Student: The target is a bacterial DUF192 domain-containing protein: MSRAERVFGPGPHTLTCDGRAVAPVAVAETSATRGKGLSGTDRVEGALWITRCPSVHMVGMRYPIDVAVVDRDGVVLLVKTIKPWTGGTWFRRHASATVEAPAGAMASWGVVPGSRLAVDRSRAHASGEDR

The starting antibody Fv, each chain numbered sequentially, is: VH: QVQLVQSGAEVKKPGASVKVSCKASGYTLINDLIHWVRQAPGQRLEWMGDIYMAAKTKGYNQKFKGRVTITRDTSASTAYMELSSLRSEDTAVYYCARDEDWTGLSWGQGTLVTVSS VL: DIVMTQSPLSLPVTPGEPASISCRSRQSLLDSNGNTYLAWYLQKPGQSPQLLIYKASNRASGVPDRFSGSGSGTDFTLKISRVEAEDVGVYYCFQDMGDTLTFGGGTKLEIK

Predicted starting complex, target first:
Amino acid sequence: MSRAERVFGPGPHTLTCDGRAVAPVAVAETSATRGKGLSGTDRVEGALWITRCPSVHMVGMRYPIDVAVVDRDGVVLLVKTIKPWTGGTWFRRHASATVEAPAGAMASWGVVPGSRLAVDRSRAHASGEDR
Amino acid sequence: QVQLVQSGAEVKKPGASVKVSCKASGYTLINDLIHWVRQAPGQRLEWMGDIYMAAKTKGYNQKFKGRVTITRDTSASTAYMELSSLRSEDTAVYYCARDEDWTGLSWGQGTLVTVSS
Amino acid sequence: DIVMTQSPLSLPVTPGEPASISCRSRQSLLDSNGNTYLAWYLQKPGQSPQLLIYKASNRASGVPDRFSGSGSGTDFTLKISRVEAEDVGVYYCFQDMGDTLTFGGGTKLEIK
């Protein structure tokens, strides 16, 4: 008997990169959801946008992720793949939010420093399920 | 590996402007944050502002608001700092410094700017 | 701006003797992840600053182990276990936690 896999997402909104839709996205806006992030999960579907989060650490994480750190306009300052229980994207000057995704996802979406990421709330994914 | 090479010394009159360049060699500055710092004779180091090379995101020390402009040319791996409306107290060595990995700053060689009548 | 205060301003030292430089910040330099945003630089006469210590206690590559940094929060110390002639110059503490990056006033180390 296997234990249940805990999957984060997919979120109800759309992540765009330079206006192009690339993935579903959830947004962490409360202190509880911002603090929890992806901890306690076994993988992530889509992306997690953490507001007012200039940095991240990997305490409580079980799998590698891709991280993009963005300024207040959604412009990517840093993209990095980070492993569990190792260094994260520490404080970066001018950072506003952090976007977390499956390892390799940022490259597949064409996300590089200078890309503009945004959350498009006008479309629901998966028949309007909220996540 | 990465060396920051700055433009040469300048002598300017009050009221003029100066533009100092800072070129990185040996590496593309994709994730780098470039700082500008000056040091007047006998004084402490003073931060002027910074810019992300790829993202163009920048910040300024409010002390220099309206007089300093920081720019960059990513294809040339070069950052620029322009200081306008120069005064004699702007006589200083101007440094660029690279901040990539949170292990402190790597400094250029400095550019002496002398402002005299 | 986070004010950085160094002492002493001038530090004459006999070669082979220890030296200690103090730096105090008006605000804590410790973030919620346990990182301390304090560095020490040495500026030798006629040169650019060079990194000695980052994150309060980590020696930069190539820095001799006679240099050590300690402290947390607001009080920091740079120690040189045995001063050598090549150590002369001005030592600066530096913080990069605040919106404006600030340096201490410097400590000039001299051989007496």

All structures and binding effects here are predicted, not measured.

Could swapping heavy-chain asparagine 31 to glutamine, light-chain aspartate 96 to proline and light-chain methionine 97 to leucine boost binding?

Tutor: Yes, predicted binding improves, making this the template. In CDR-H1, the longer Gln31 keeps its contacts with target Leu78 and Arg92, reaches Pro113 and hydrogen-bonds to the Val79 backbone. In CDR-L3, Pro96 gains a backbone hydrogen bond to target Arg93, and Leu97 settles against Phe91, which methionine only grazed. Heavy-chain Trp102 loses target Arg92 and light-chain Asn35 loses Trp90. No single swap can take the credit.

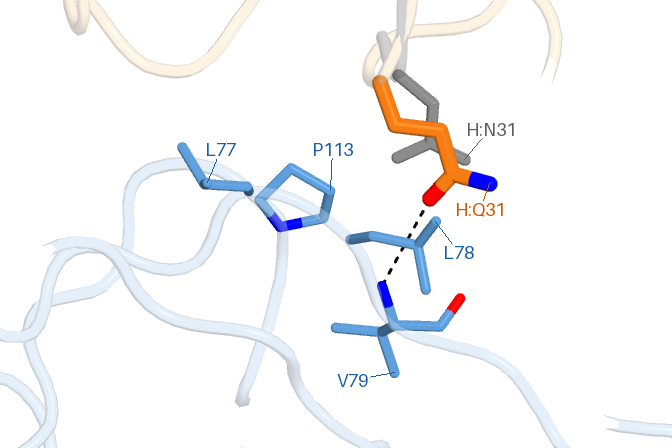
Heavy-chain asparagine 31 to glutamine near target Leu78, Val79 and Pro113, with the old side chain gray, the new orange and the target blue. Throughout, dashed lines are the polar contacts of just the one model drawn; the text follows the consensus of the predictions, so the two can differ.

Student: Is swapping light-chain aspartate 99 to asparagine a downgrade from the template?

Tutor: No, it is predicted to be a lateral move, so the template stays. Both residues hydrogen-bond to target Arg93 through their backbone, which suggests the negative charge is dispensable here.

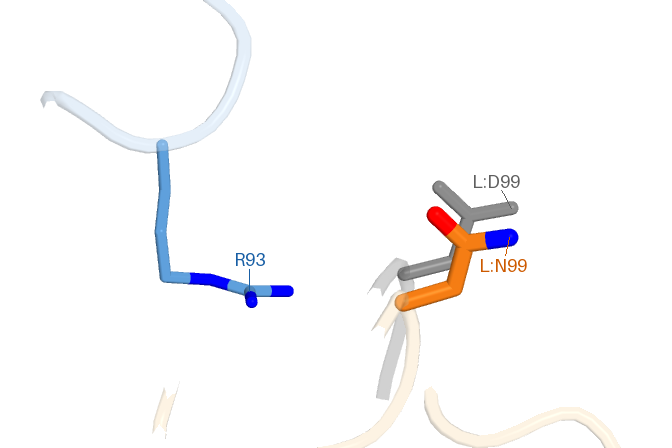
Light-chain aspartate 99 to asparagine beside target Arg93.

Student: With light-chain leucine 101 to valine, is binding tightened or loosened?

Tutor: Tightened, by the look of the prediction, and valine joins the template. Both side chains rest against target Arg93, so the contacts don't explain the gain. The shorter one may fit more easily beside the arginine.

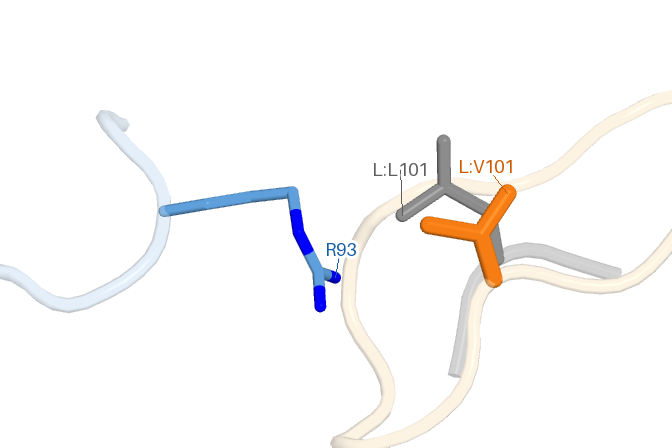
Light-chain leucine 101 to valine beside target Arg93.

Student: Tighter or looser after heavy-chain isoleucine 30 to leucine, heavy-chain tyrosine 52 to leucine and light-chain leucine 97 to phenylalanine?

Tutor: Far looser in the prediction, with no reliable placement on the target, so the template stands. In it, Ile30 touches target Pro113 and Leu97 touches Phe91. Tyr52, in CDR-H2, lies against target Leu77, Arg92 and His94 and hydrogen-bonds to the Arg93 backbone. Leucine has neither its ring nor its hydroxyl, making that swap a plausible but unproven culprit.

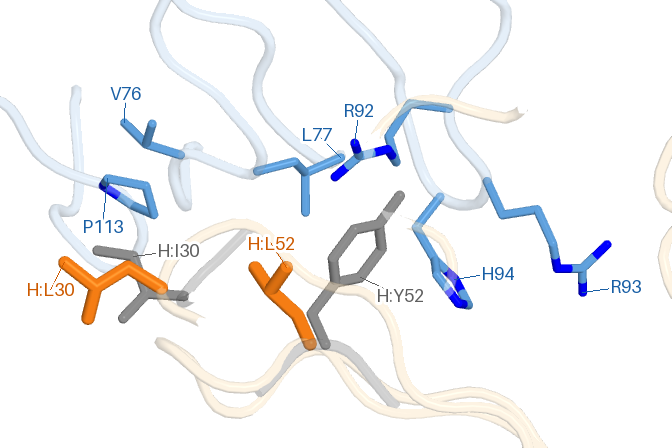
Heavy-chain tyrosine 52 to leucine and isoleucine 30 to leucine near target Leu77, Arg93, His94 and Pro113.

Student: With heavy-chain isoleucine 30 to leucine and tryptophan 102 to glutamine, does the variant bind more tightly than the template?

Tutor: Yes, it is predicted to, and both swaps carry forward. Leu30 keeps the nonpolar contact with target Pro113, so it probably did not cause the previous collapse. In CDR-H3, Gln102 meets target Trp90 as tryptophan did, while light-chain Lys55 loses that contact. These contacts leave the gain unexplained.

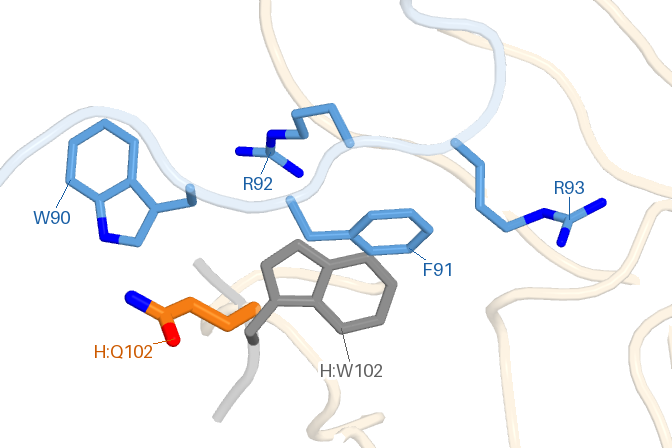
Heavy-chain tryptophan 102 to glutamine near target Trp90 and Phe91.

Student: Does swapping heavy-chain alanine 54 to glycine and threonine 103 to glutamine leave binding unchanged?

Tutor: Yes, predicted binding is about the same, and neither swap is kept. Without alanine's methyl group, position 54 only brushes target Pro113 and Gly114, so that contact seems minor. Position 103 makes no lasting contact either way.

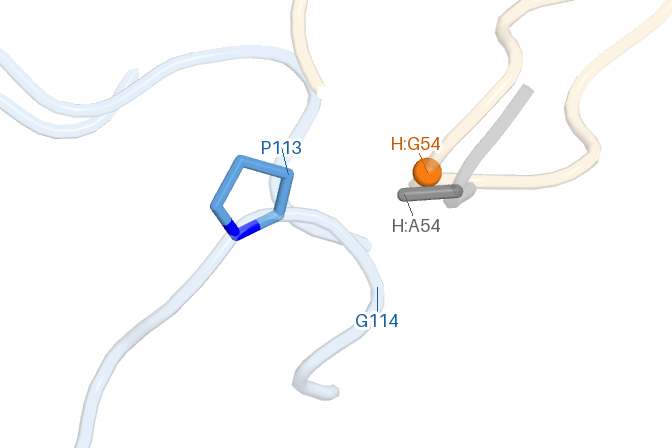
Heavy-chain alanine 54 to glycine near target Pro113 and Gly114.

Student: Could heavy-chain glutamine 102 to phenylalanine with light-chain asparagine 33 to glutamine boost binding?

Tutor: No, predicted binding stays level, and the template holds. Phe102 trades target Trp90 for Phe91. In CDR-L1, Gln33 keeps asparagine's hydrogen bond to target Ser55 and contact with His57, and also bonds to the Ser55 backbone. Heavy-chain Asp101 gains a salt bridge to target Arg92. Added contacts evidently need not bring a net gain.

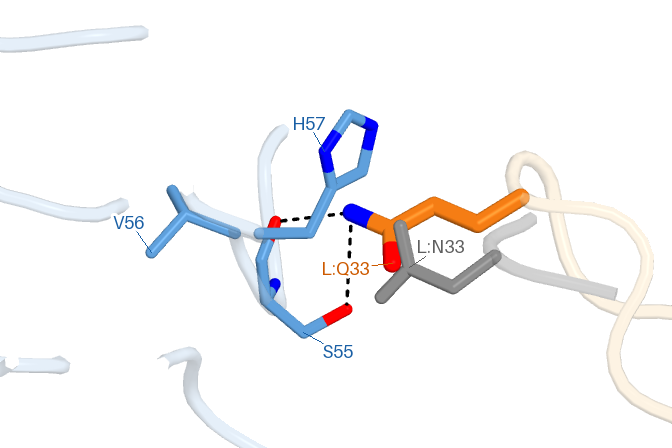
Light-chain asparagine 33 to glutamine near target Ser55 and His57.

Student: Should heavy-chain leucine 30 to isoleucine, light-chain serine 32 to glycine and light-chain proline 96 to leucine count as a downgrade?

Tutor: Yes, a predicted downgrade, so all are dropped. Ile30 still meets target Pro113, while Gly32 gives up a faint touch on Ser55. Leu96 keeps the backbone bond to target Arg93 but loses Phe91, which proline touches in the template, and light-chain Val101 slips off Arg93. Proline's rigid ring may help shape CDR-L3, though this trial cannot isolate that.

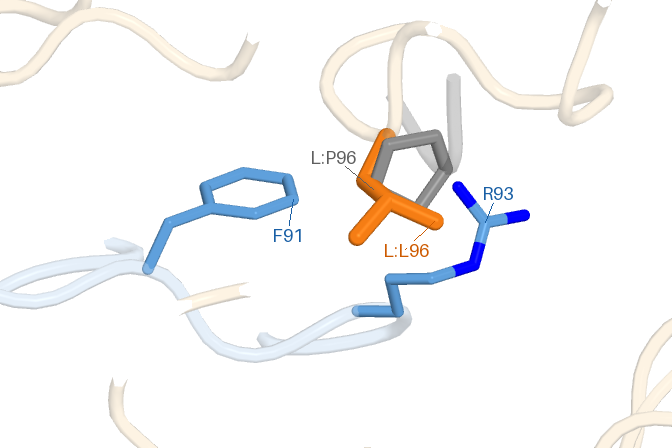
Light-chain proline 96 to leucine near target Phe91 and Arg93.

Student: Do heavy-chain tyrosine 52 to proline and alanine 54 to arginine tighten or loosen binding?

Tutor: They loosen it greatly in the prediction, and the template stays. Pro52 retains target Leu77 and His94 but loses Arg92 and Arg93, including the hydrogen bond. Arg54 touches target Pro113 as alanine did. Nearby, heavy-chain Ala55 gains target Val75 and heavy-chain Thr57 loses Leu77. The missing tyrosine is again the likelier cause.

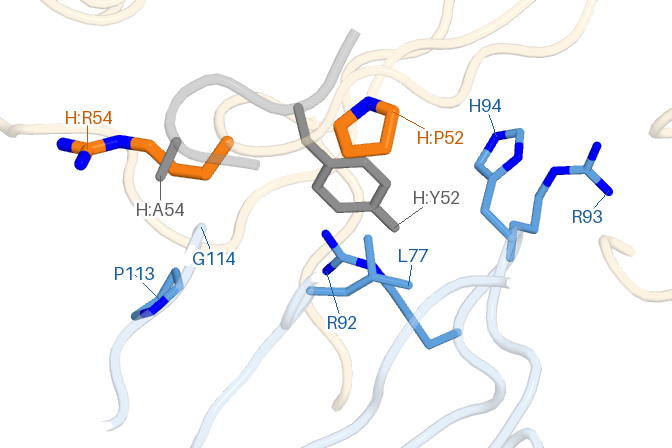
Heavy-chain tyrosine 52 to proline and alanine 54 to arginine near target Leu77, Arg92, Arg93, His94 and Pro113.

Student: Tighter or looser after heavy-chain aspartate 50 to serine and light-chain tyrosine 37 to leucine?

Tutor: Much looser, as modelled, with no dependable binding arrangement, so neither is kept. In the template, Asp50 forms a salt bridge with target Arg93 and a hydrogen bond with His94, and short, neutral serine cannot supply that charge pairing. Tyr37 rests against target Phe91. Either loss could contribute.

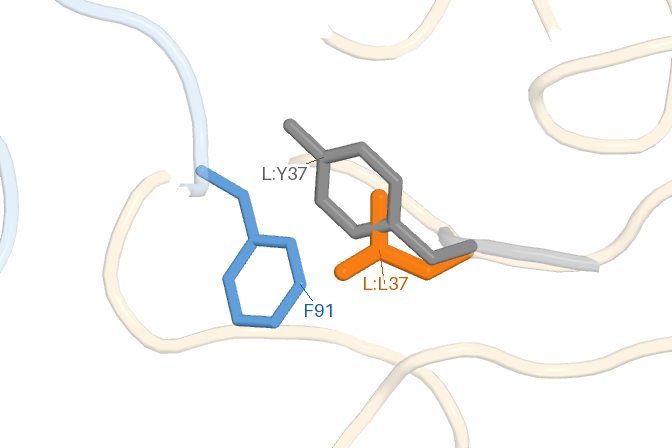
Light-chain tyrosine 37 to leucine beside target Phe91, with the variant laid onto the earlier design's pose.

Student: Does a variant with heavy-chain leucine 30 to phenylalanine, heavy-chain glutamine 102 to proline and light-chain tyrosine 37 to threonine bind more tightly?

Tutor: No, predicted binding is essentially unchanged, as is the template. Phe30 only skims target Pro113, while Pro102 keeps Trp90 and Thr37 keeps Phe91. Heavy-chain Asp101 and light-chain Lys55 pick up target Trp90, and light-chain Asp31 picks up Phe91. Tyr37 thus looks replaceable, which points toward losing Asp50 as the previous trial's problem.

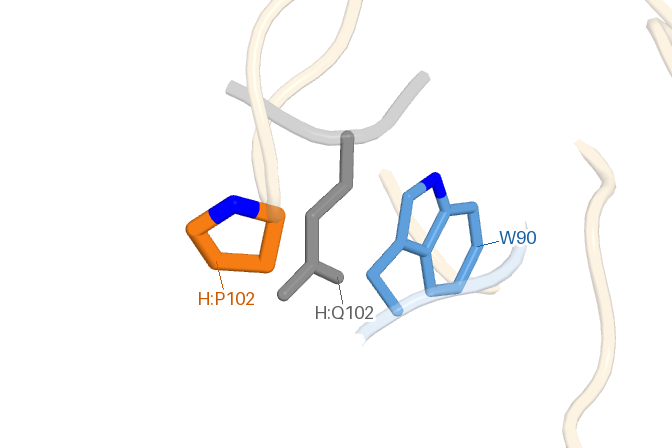
Heavy-chain glutamine 102 to proline beside target Trp90.

Student: Does swapping light-chain asparagine 33 to tyrosine and valine 101 to tryptophan leave binding unchanged?

Tutor: No, predicted binding goes down, and both are discarded. Tyr33 keeps target His57 but loses the hydrogen bond to Ser55. Trp101 still touches target Arg93, as heavy-chain Trp47 now does too. However, light-chain Pro96 and Leu97 both lose target Phe91, and Pro96 loses its bond to Arg93. The bulky tryptophan may push CDR-L3 aside, consistent with valine outdoing leucine here.

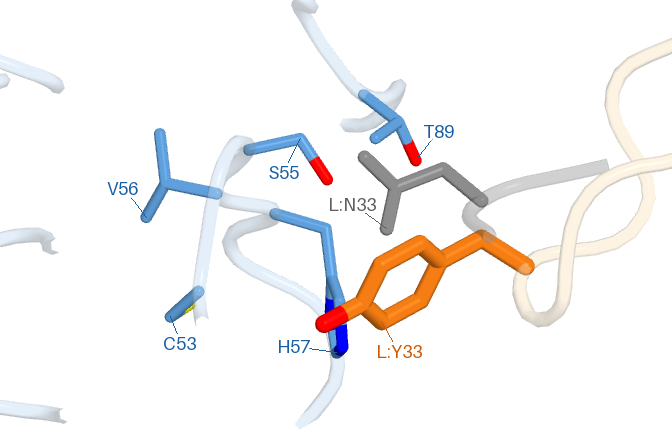
Light-chain asparagine 33 to tyrosine near target Ser55, Val56 and His57.

Student: Could heavy-chain aspartate 50 to glutamine, tyrosine 52 to arginine and threonine 57 to aspartate boost binding?

Tutor: No, predicted binding falls sharply, with no trustworthy complex, and the template remains. Gln50 lacks the charge for the salt bridge, and Arg52 puts positive charge where tyrosine met target Arg92 and Arg93. Thr57 hydrogen-bonds to target Asp71 and touches Leu77 and His94, whereas an aspartate would probably repel Asp71. Any of these could be responsible.

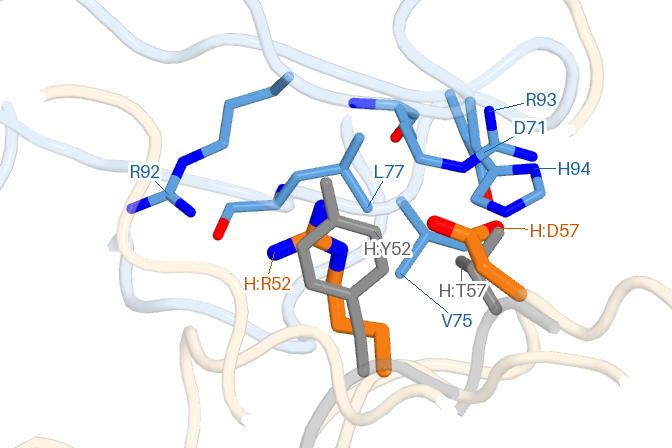
Heavy-chain tyrosine 52 to arginine and threonine 57 to aspartate near target Asp71, Arg92, Arg93 and His94, with the variant laid onto the earlier design's pose.

Student: Is heavy-chain threonine 57 to glycine with glycine 59 to glutamate a downgrade?

Tutor: Yes, a large predicted downgrade, again without a credible placement, so neither is adopted. Glycine removes the hydroxyl and methyl that suit target Asp71 and Leu77. Gly59 only grazes target His94, and glutamate may crowd that spot. The two effects cannot be separated.

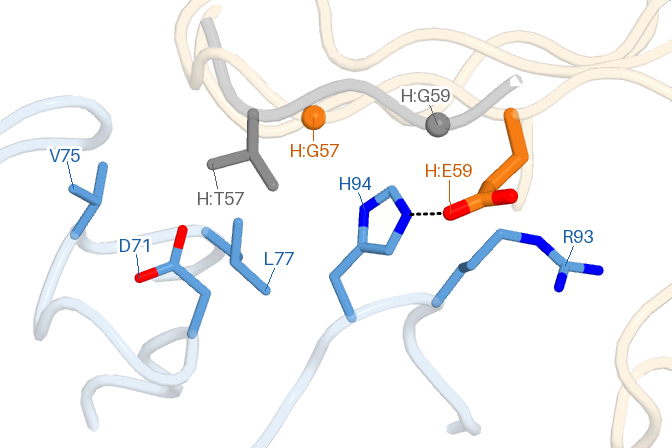
Heavy-chain threonine 57 to glycine and glycine 59 to glutamate near target Asp71, Leu77 and His94.

Student: Which design is best overall?

Tutor: The template from the fifth trial, with heavy-chain Leu30, Gln31 and Gln102 and light-chain Pro96, Leu97 and Val101. It is predicted to bind far better than the start, with a confidently modelled interface.

Its sequence is: VH: QVQLVQSGAEVKKPGASVKVSCKASGYTLLQDLIHWVRQAPGQRLEWMGDIYMAAKTKGYNQKFKGRVTITRDTSASTAYMELSSLRSEDTAVYYCARDEDQTGLSWGQGTLVTVSS VL: DIVMTQSPLSLPVTPGEPASISCRSRQSLLDSNGNTYLAWYLQKPGQSPQLLIYKASNRASGVPDRFSGSGSGTDFTLKISRVEAEDVGVYYCFQPLGDTVTFGGGTKLEIK

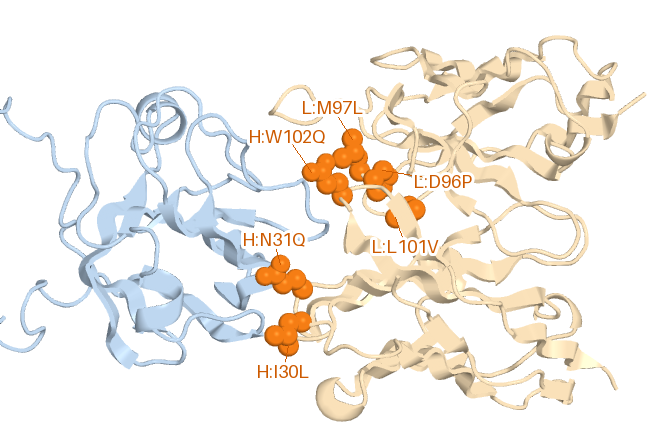
The whole final complex, with the target pale blue, the binder pale orange and side chains that differ from the start as orange spheres.

Student: What does this target want from a binder?

Tutor: The predictions favor surrounding target Arg93 and His94 and the nearby Asp71 and Leu77. On the heavy chain, that means an acid at 50, tyrosine's ring and hydroxyl at 52, and a small hydroxyl-bearing threonine at 57. Every variant replacing any of these fares far worse, though always alongside other swaps.

On the light chain, they favor a compact valine at 101, backbone hydrogen bonds from 96, 98 and 99 to target Arg93, proline 96 and leucine 97 against Phe91, and an amide at 33 for Ser55. Heavy-chain leucine 30 and glutamine 31 suit the target's Leu78, Val79 and Pro113 patch, while heavy-chain 102 tolerates varied side chains. They suggest avoiding bulk at light-chain 101, lost charge pairing with target Arg93, and like charges facing Arg93 or Asp71.